# Mutating a minibinder against an SH3b domain-containing protein

The target was an SH3b domain-containing protein from a Lachnospiraceae bacterium.

Target sequence: MSDMENKLTNEALENVTGGNDGMGEGTYSVRDINPIWVRVTSSSLNCRYWPNGRIAKVYERGHKLKVDGITTDGEWYRLWIYNPEGGECYGYIYKAYTERI

Starting minibinder: MRPTEREVRREARRILRRLGASPSKIAYISRQVRRFRRLVRRLGISQLVVPFRVPDGPRLALISKTRDGGLRITVIRLRRQ

The two are predicted to dock like this:
């Protein structure tokens, strides 16, 4: 099974999430979905530049977000997070901390 | 007209050289472009998200299907320094 996932608590993942942005051979496959609205159910929810990656922004409980993609493992939703920069700036939020509305 | 995979890999190399990426990093990203075509065919994905580093900081390569069915690569600079 994925040794990389079993290393989520090790220093390599801490470097990715804590102070050293994305490195190496990690890749994340994303499938488009028809856009849906979800609401944050946790007290806060990190929005990251890639799944489990560097934090771009933080949403709070009750925020409504429009998502248009999902990673192939089904764990992360994709959404737009930068309007001024145009069409290729995405964020990723952990699906388990949302509910469809 | 949609760019071929080869044209997309050429554009990726141009961007990465301009950013100072090492030859091994350029080869790595080029392999992800080839891999993306296989994954689109096998799994129906629309995007690969590939974090990597260049000398002046972290970058994110987004390899995507375009609306017309072509391929596109965009390299995003992450804001924090």
């Amino acid at each position: 099974m994925s040794d990389m996932e079993n290393k989520l608590t090790n220093e390599a993942l801490e470097n990715v999430t804590g102070g050293n942005d994305g490195m190496g051979e990690g890749t994340y496959s994303v499938r488009d979905i028809n856009p849906i609205w979800v609401r944050v159910t946790s007290s806060s929810l990190n929005c990251r530049y890639w799944p489990n990656g560097r934090i771009a922004k933080v949403y709070e409980r009750g925020h409504k977000l429009k998502v248009d993609g999902i990673t192939t493992d089904g764990e992360w939703y994709r959404l737009w997070i930068y309007n001024p920069e145009g069409g290729e700036c995405y964020g990723y939020i952990y699906k388990a901390y949302t509910e469809r509305i | 007209m949609r760019p071929t995979e080869r044209e997309v890999r050429r554009e990726a190399r141009r961007i990465l050289r301009r950013l100072g990426a090492s030859p091994s990093k350029i080869a790595y990203i080029s392999r992800q472009v080839r891999r993306f075509r296989r994954l689109v065919r096998r799994l129906g994905i629309s995007q690969l998200v590939v974090p990597f580093r260049v000398p002046d900081g972290p970058r994110l390569a987004l390899i995507s299907k375009t609306r017309d069915g072509g391929l596109r690569i965009t390299v995003i600079r992450l804001r924090r320094q």

All structures and binding changes here were predicted by computer, not measured in the lab.

## Design 1: P58->R

With P58->R, binding was predicted to be poorer than for the starting design, which served as the current lead. P58, in the binder's second strand, had only grazed target R54, and the mutant could not be placed reliably on the target. Arginine may have brought two positive charges too close, or the strand may have needed proline's rigidity.

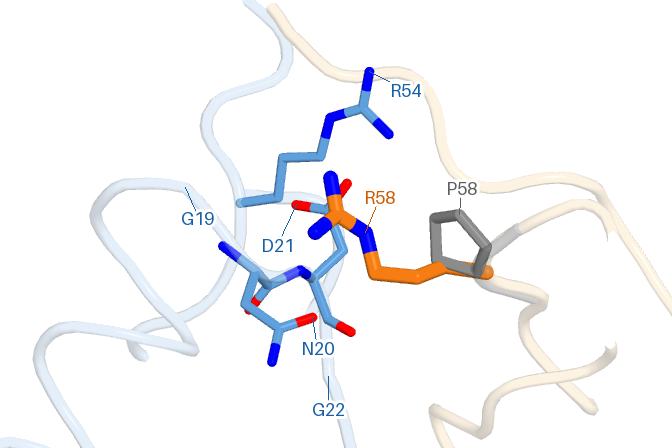
P58->R near target D21 and R54, with the old side chain in gray, the new one in orange and target residues in blue. In every panel, a dashed line is a polar contact in that particular model; the text counts only contacts that most of the models share.

## Design 2: L39->I

Against the current lead, the L39->I variant lost on predicted affinity. L39 sat in the binder's second helix, in marginal contact with target S29, and no clear binding arrangement emerged with isoleucine. The two side chains are the same size, but isoleucine branches closer to the backbone, which may have suited the helix less well.

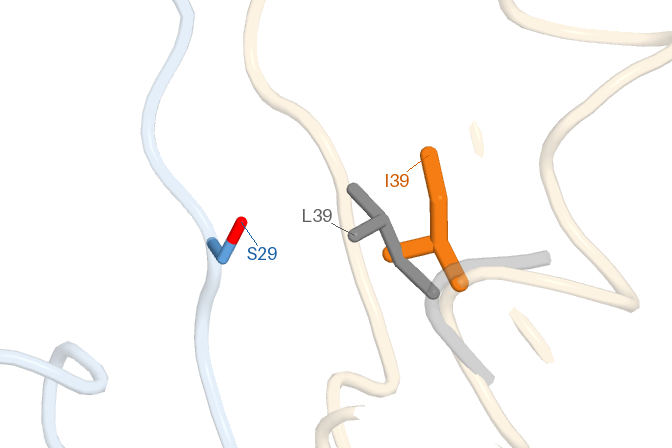
L39->I beside target S29.

## Design 3: T74->V

Computed affinity following T74->V turned out lower. T74, in the binder's third strand, had no consistent contact with the target, and the mutant's placement was uncertain. Valine replaces threonine's hydroxyl with a methyl group, but the contacts did not show why that mattered.

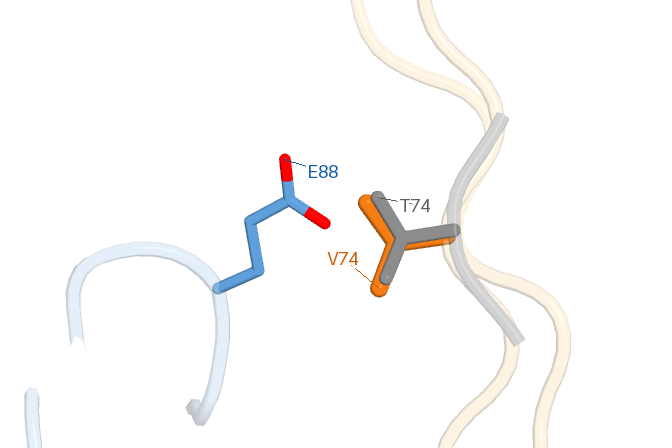
T74->V with target E88.

## Design 4: R72->M

With R72->M in place, the target was expected to be held more weakly. R72 was another third-strand binder residue without a steady partner on the target, and the methionine version gave no dependable complex. Removing a positive charge could have weakened long-range attraction to this acidic target, though no direct contact supported that idea.

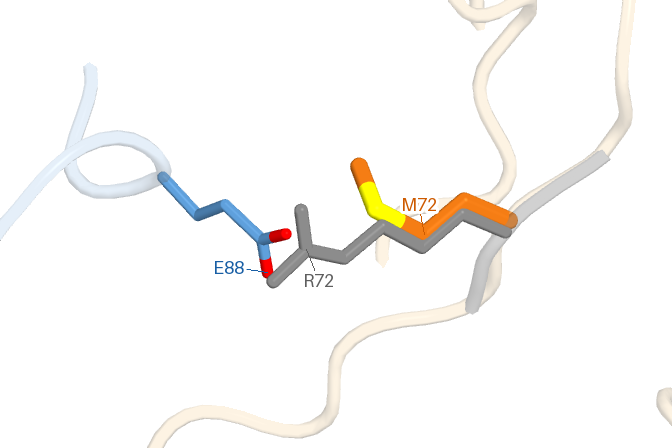
R72->M with target E88.

## Design 5: P51->A/L60->K

The modelled effect of P51->A/L60->K was reduced engagement of the target. In the current lead, P51 of the binder's first strand rested against target G22, Y28 and W50, while L60 of the second strand lay against target Y49 and W50. The double mutant had no well-defined position.

Proline and leucine both offer nonpolar surface to aromatic rings. Shrinking one and putting a charge on the other plausibly spoiled that fit, although their effects could not be separated.

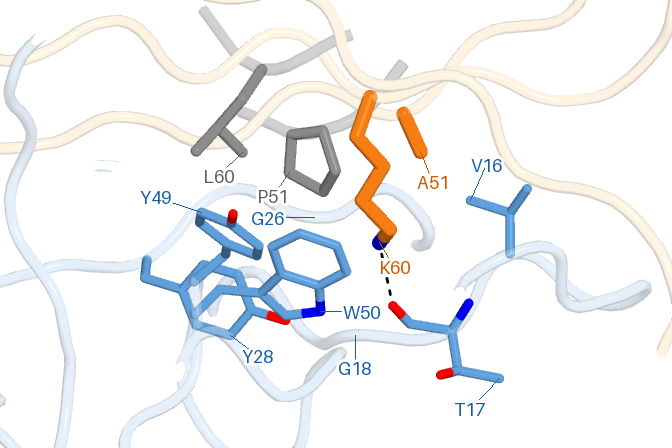
P51->A/L60->K with target residues including Y28, Y49 and W50.

## Design 6: V49->S

V49->S left the binder's predicted hold on the target far looser. V49, in the binder's first strand, had formed a backbone hydrogen bond with the backbone of target Y28. With serine, the complex could no longer be modelled with confidence.

Serine has the same backbone groups, but valine's branched, nonpolar side chain favors an extended strand. The mutation may therefore have undermined the shape that presented those groups to the target.

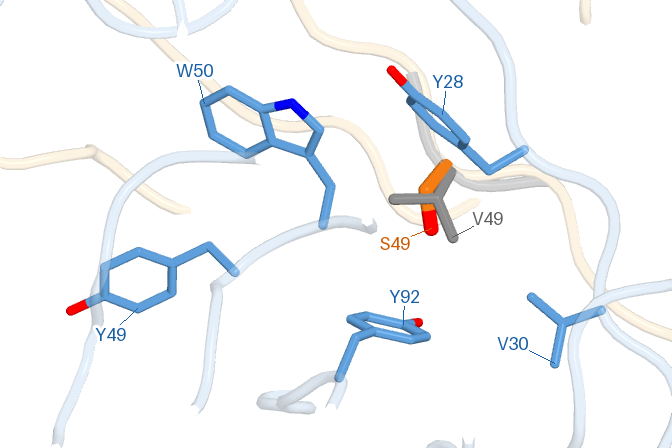
V49->S among target Y28, V30, Y49, W50 and Y92.

## Design 7: Y28->R/R72->I

Once Y28->R/R72->I was made, binding was predicted to be poorer. The binder's Y28, in its second helix, had leaned on target E25, whereas binder R72 had no regular contact. An arginine near a glutamate might seem attractive, but the variant yielded no trustworthy arrangement in which to see them pair. Losing the aromatic ring may have hurt, but so may losing R72, whose replacement had already fared poorly.

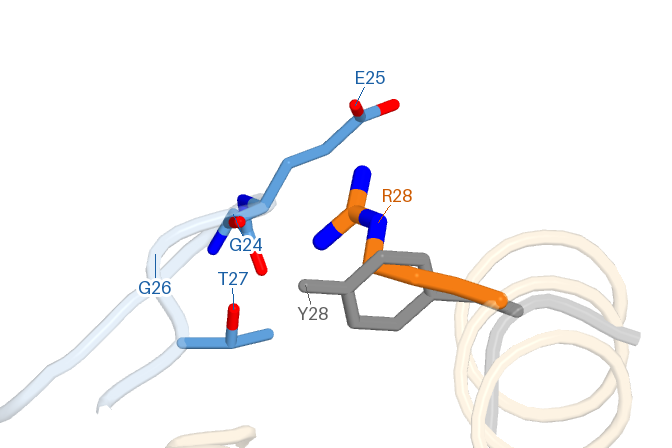
Y28->R near target G24, E25, G26 and T27.

## Design 8: S46->D/R53->G

Against the current lead, S46->D/R53->G lost heavily on computed affinity. Both positions belonged to the binder's first strand. S46 had paired its backbone with target V30 and hydrogen-bonded to target D32, while R53 lay against target M23. Where the mutant would sit was unclear.

Aspartate probably repelled target D32, and glycine would both remove a side chain and make the strand more flexible. Either mutation could have accounted for much of the drop.

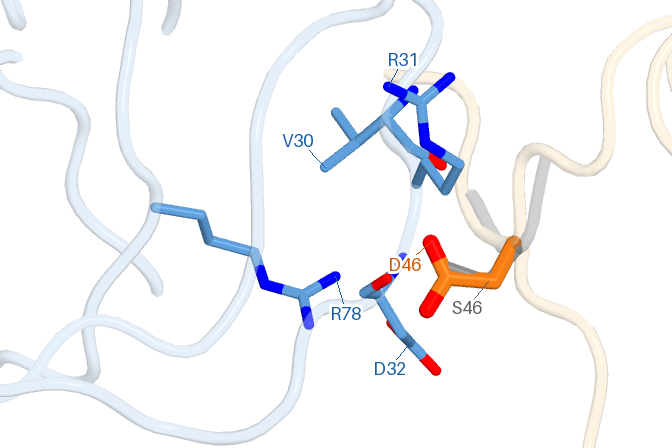
S46->D with target V30, R31, D32 and R78.

## Design 9: L78->H

Predicted affinity after L78->H came out about the same, and the mutation was not kept. L78, in a loop near the binder's C-terminus, had nestled against target Y49, W50 and R54. Histidine only brushed R54, and the binder took up a different orientation. The contacts did not explain the tie, and with the binder repositioned it did not show that histidine could do leucine's job.

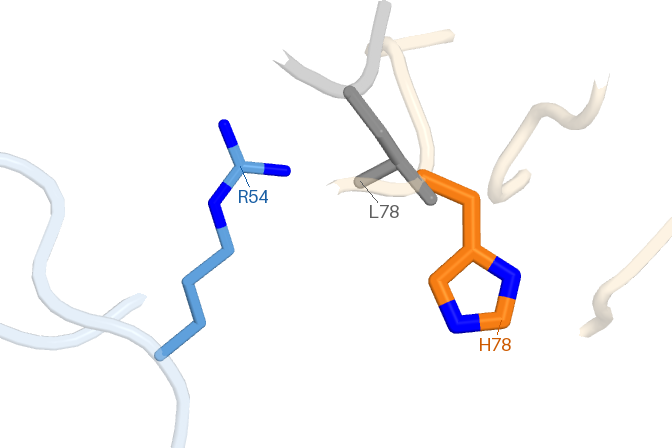
L78->H beside target R54.

## Design 10: I45->K/R80->K

Had I45->K/R80->K been adopted, the target would have been held more weakly, according to the prediction. I45, in the loop before the binder's first strand, had covered target S29 and V30, while R80 in the binder's tail just reached target R54. The variant found no convincing placement. Trading a branched hydrophobic residue for lysine was the more drastic change and so the likelier cause, but it was not tested alone.

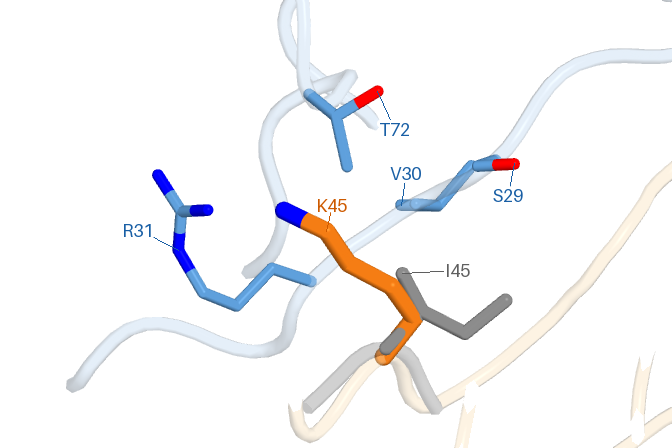
I45->K near target S29, V30, R31 and T72.

## Design 11: R35->E/Q47->M

The effect of R35->E/Q47->M on predicted binding was a large improvement, and this design became the current lead. In the binder's first strand, M47 preserved glutamine's backbone pairing with target V30 and its packing against target Y90, but gave up a hydrogen bond to target Y92. In the second helix, R35 had skimmed target T27, and E35 made no lasting contact.

The binder also shifted, so that its Q32 stopped packing against target T27 and its R53 approached the like-charged target R54. These contacts offered no obvious reason for the gain. Flexible, nonpolar methionine may have suited the ring of target Y90 better, but E35 could also have contributed.

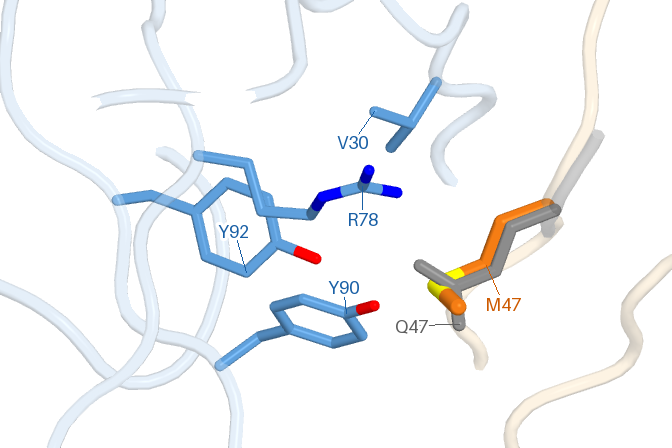
Q47->M among target V30, R78, Y90 and Y92.

## Design 12: G44->D/T74->V

G44->D/T74->V left the modelled grip looser than that of the current lead. Binder loop position 44 stayed at the fringe of target R31, with no salt bridge appearing, and position 74 still had no steady contact. The binder moved, and its S46 lost a hydrogen bond to the backbone of target D32. The loop may have needed glycine's flexibility, but T74->V had already been unfavorable alone and could have been responsible again.

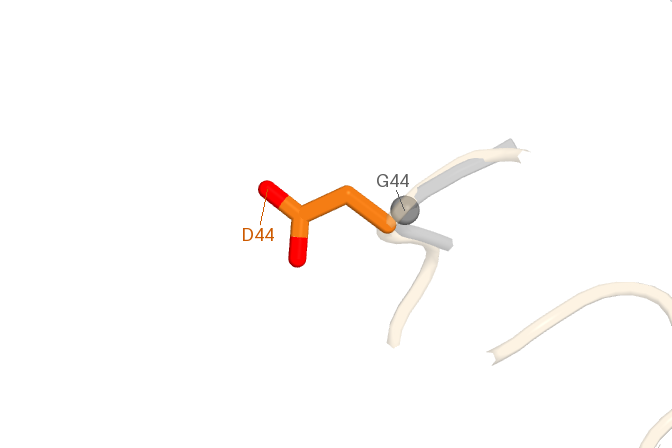
G44->D, with no target residue close enough to be drawn.

## Design 13: E7->D

With E7->D, binding was expected to be comparable, so the current lead stayed. Neither acidic side chain, in the binder's first helix, engaged the target consistently. As the binder shifted, its R53 left target R54 for target D21, its L60 gained packing against target Y49, and its S46 lost the bond to target D32's backbone. These changes may have cancelled out, or each may have mattered little.

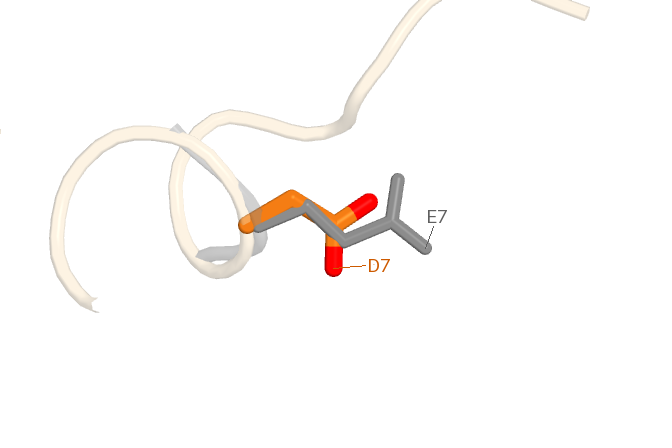
E7->D, with no target residue near enough to show.

## Design 14: I45->V/S46->T

Against the current lead, I45->V/S46->T won on predicted affinity, and both mutations were carried forward. The binder's smaller V45 still touched target S29 but no longer target V30. T46 retained serine's backbone pairing with target V30 and its hydrogen bonds to target D32. It added another hydrogen bond to the V30 backbone and packed against D32. The binder shifted too, separating its R53 from target R54.

Threonine keeps serine's hydroxyl while adding a methyl group and a stronger preference for strands. That made it a plausible source of the gain, though its share could not be separated from valine's.

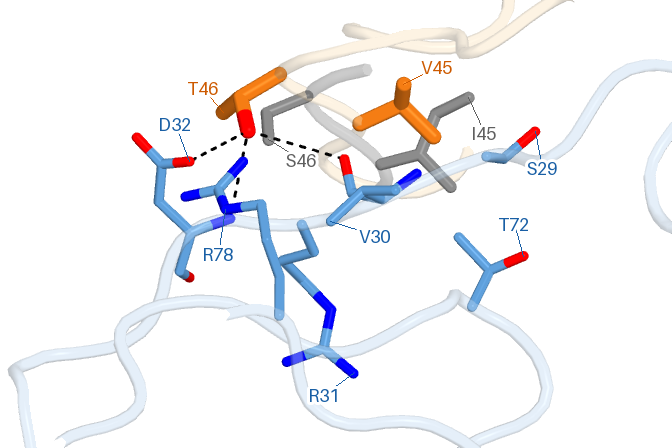
I45->V/S46->T with target residues including S29, V30 and D32.

## Design 15: M47->H/R79->Y

Computed affinity following M47->H/R79->Y turned out far lower. Binder H47 kept the backbone pairing with target V30 and the contact with Y90, and added packing against target V30 and R78 and hydrogen bonds to target R78 and Y92. In the binder's tail, Y79 lay against target T9 and E85 but lacked R79's backbone hydrogen bond to target R54. A shift also returned binder R53 to the vicinity of target R54.

The added contacts did not translate into better predicted binding. Burying polar histidine may have cost more than its hydrogen bonds repaid, or bulky tyrosine may have displaced the tail.

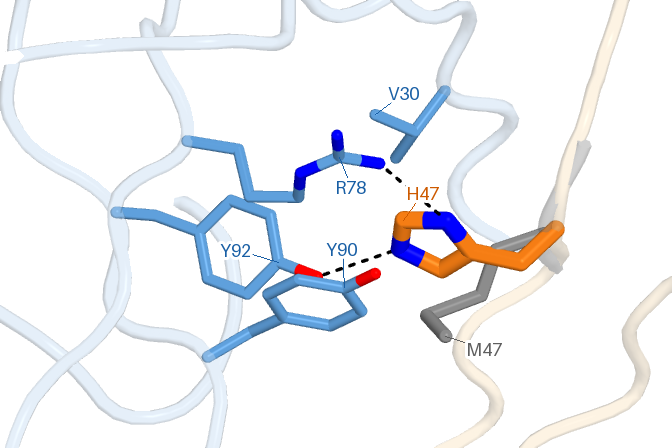
M47->H among target V30, R78, Y90 and Y92.

## Design 16: R79->P

R79->P left the predicted hold on the target tighter, making this design the current lead. Proline preserved the binder tail's backbone hydrogen bond to target R54 and added packing against target Y49, P84 and E85. Elsewhere, binder R53 came to rest against target D21. The compact ring probably fitted this surface while stiffening the loop, and removing a positive charge near target R54 may also have helped.

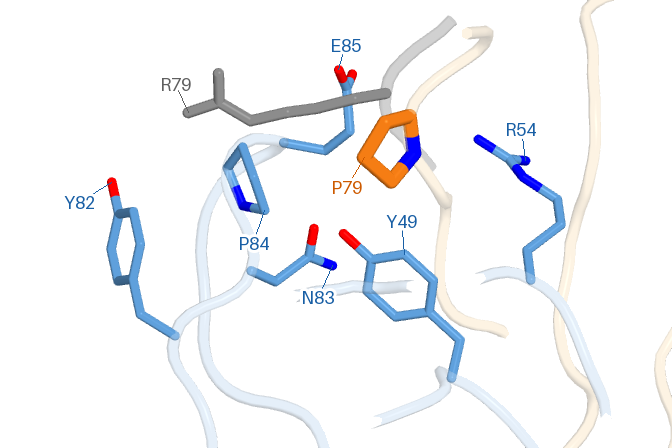
R79->P with target residues including Y49, R54, P84 and E85.

## What this target wants from a binder

The best design overall was design 16, which carried R35->E/I45->V/S46->T/Q47->M/R79->P and was predicted to bind far better than the start, with a confidently modelled interface.

Final sequence: MRPTEREVRREARRILRRLGASPSKIAYISRQVREFRRLVRRLGVTMLVVPFRVPDGPRLALISKTRDGGLRITVIRLPRQ

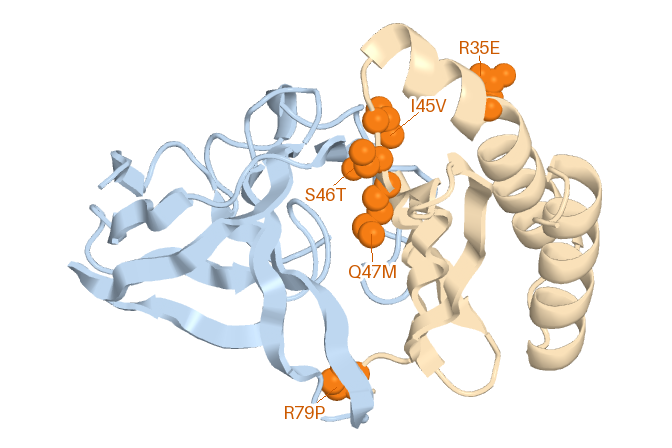
The whole final complex, with the target in pale blue, the binder in pale orange and side chains that differ from the start as orange spheres.

The predictions favored a binder whose first strand paired with the target's backbone, with positions 46 and 47 bonding to target V30 and position 49 to target Y28. The preferred side chains were a small hydroxyl-bearing one at 46 for target D32, nonpolar methionine at 47 against target Y90, and strand-forming valine at 49. Hydrophobic residues at binder positions 45, 48 and 50 covered target T27 and S29. T46 arrived with V45, and M47 with E35, so the evidence supported them as pairs.

Around target Y28, Y49 and W50, the predictions favored nonpolar surface from binder P51, L60, L78 and P79. Polar contacts completed the modelled interface, with binder Y28 and Q32 hydrogen-bonding to target T27 and binder R53 forming a salt bridge with target D21.

The predictions argued against serine at binder position 49, arginine at 58 and isoleucine at 39. They also disfavored paired mutations that put lysine at 45 or 60, aspartate at 46 with glycine at 53, or histidine at 47 with tyrosine at 79. Even binder R72 and T74, which had no steady target contact, were better left alone in the substitutions tried.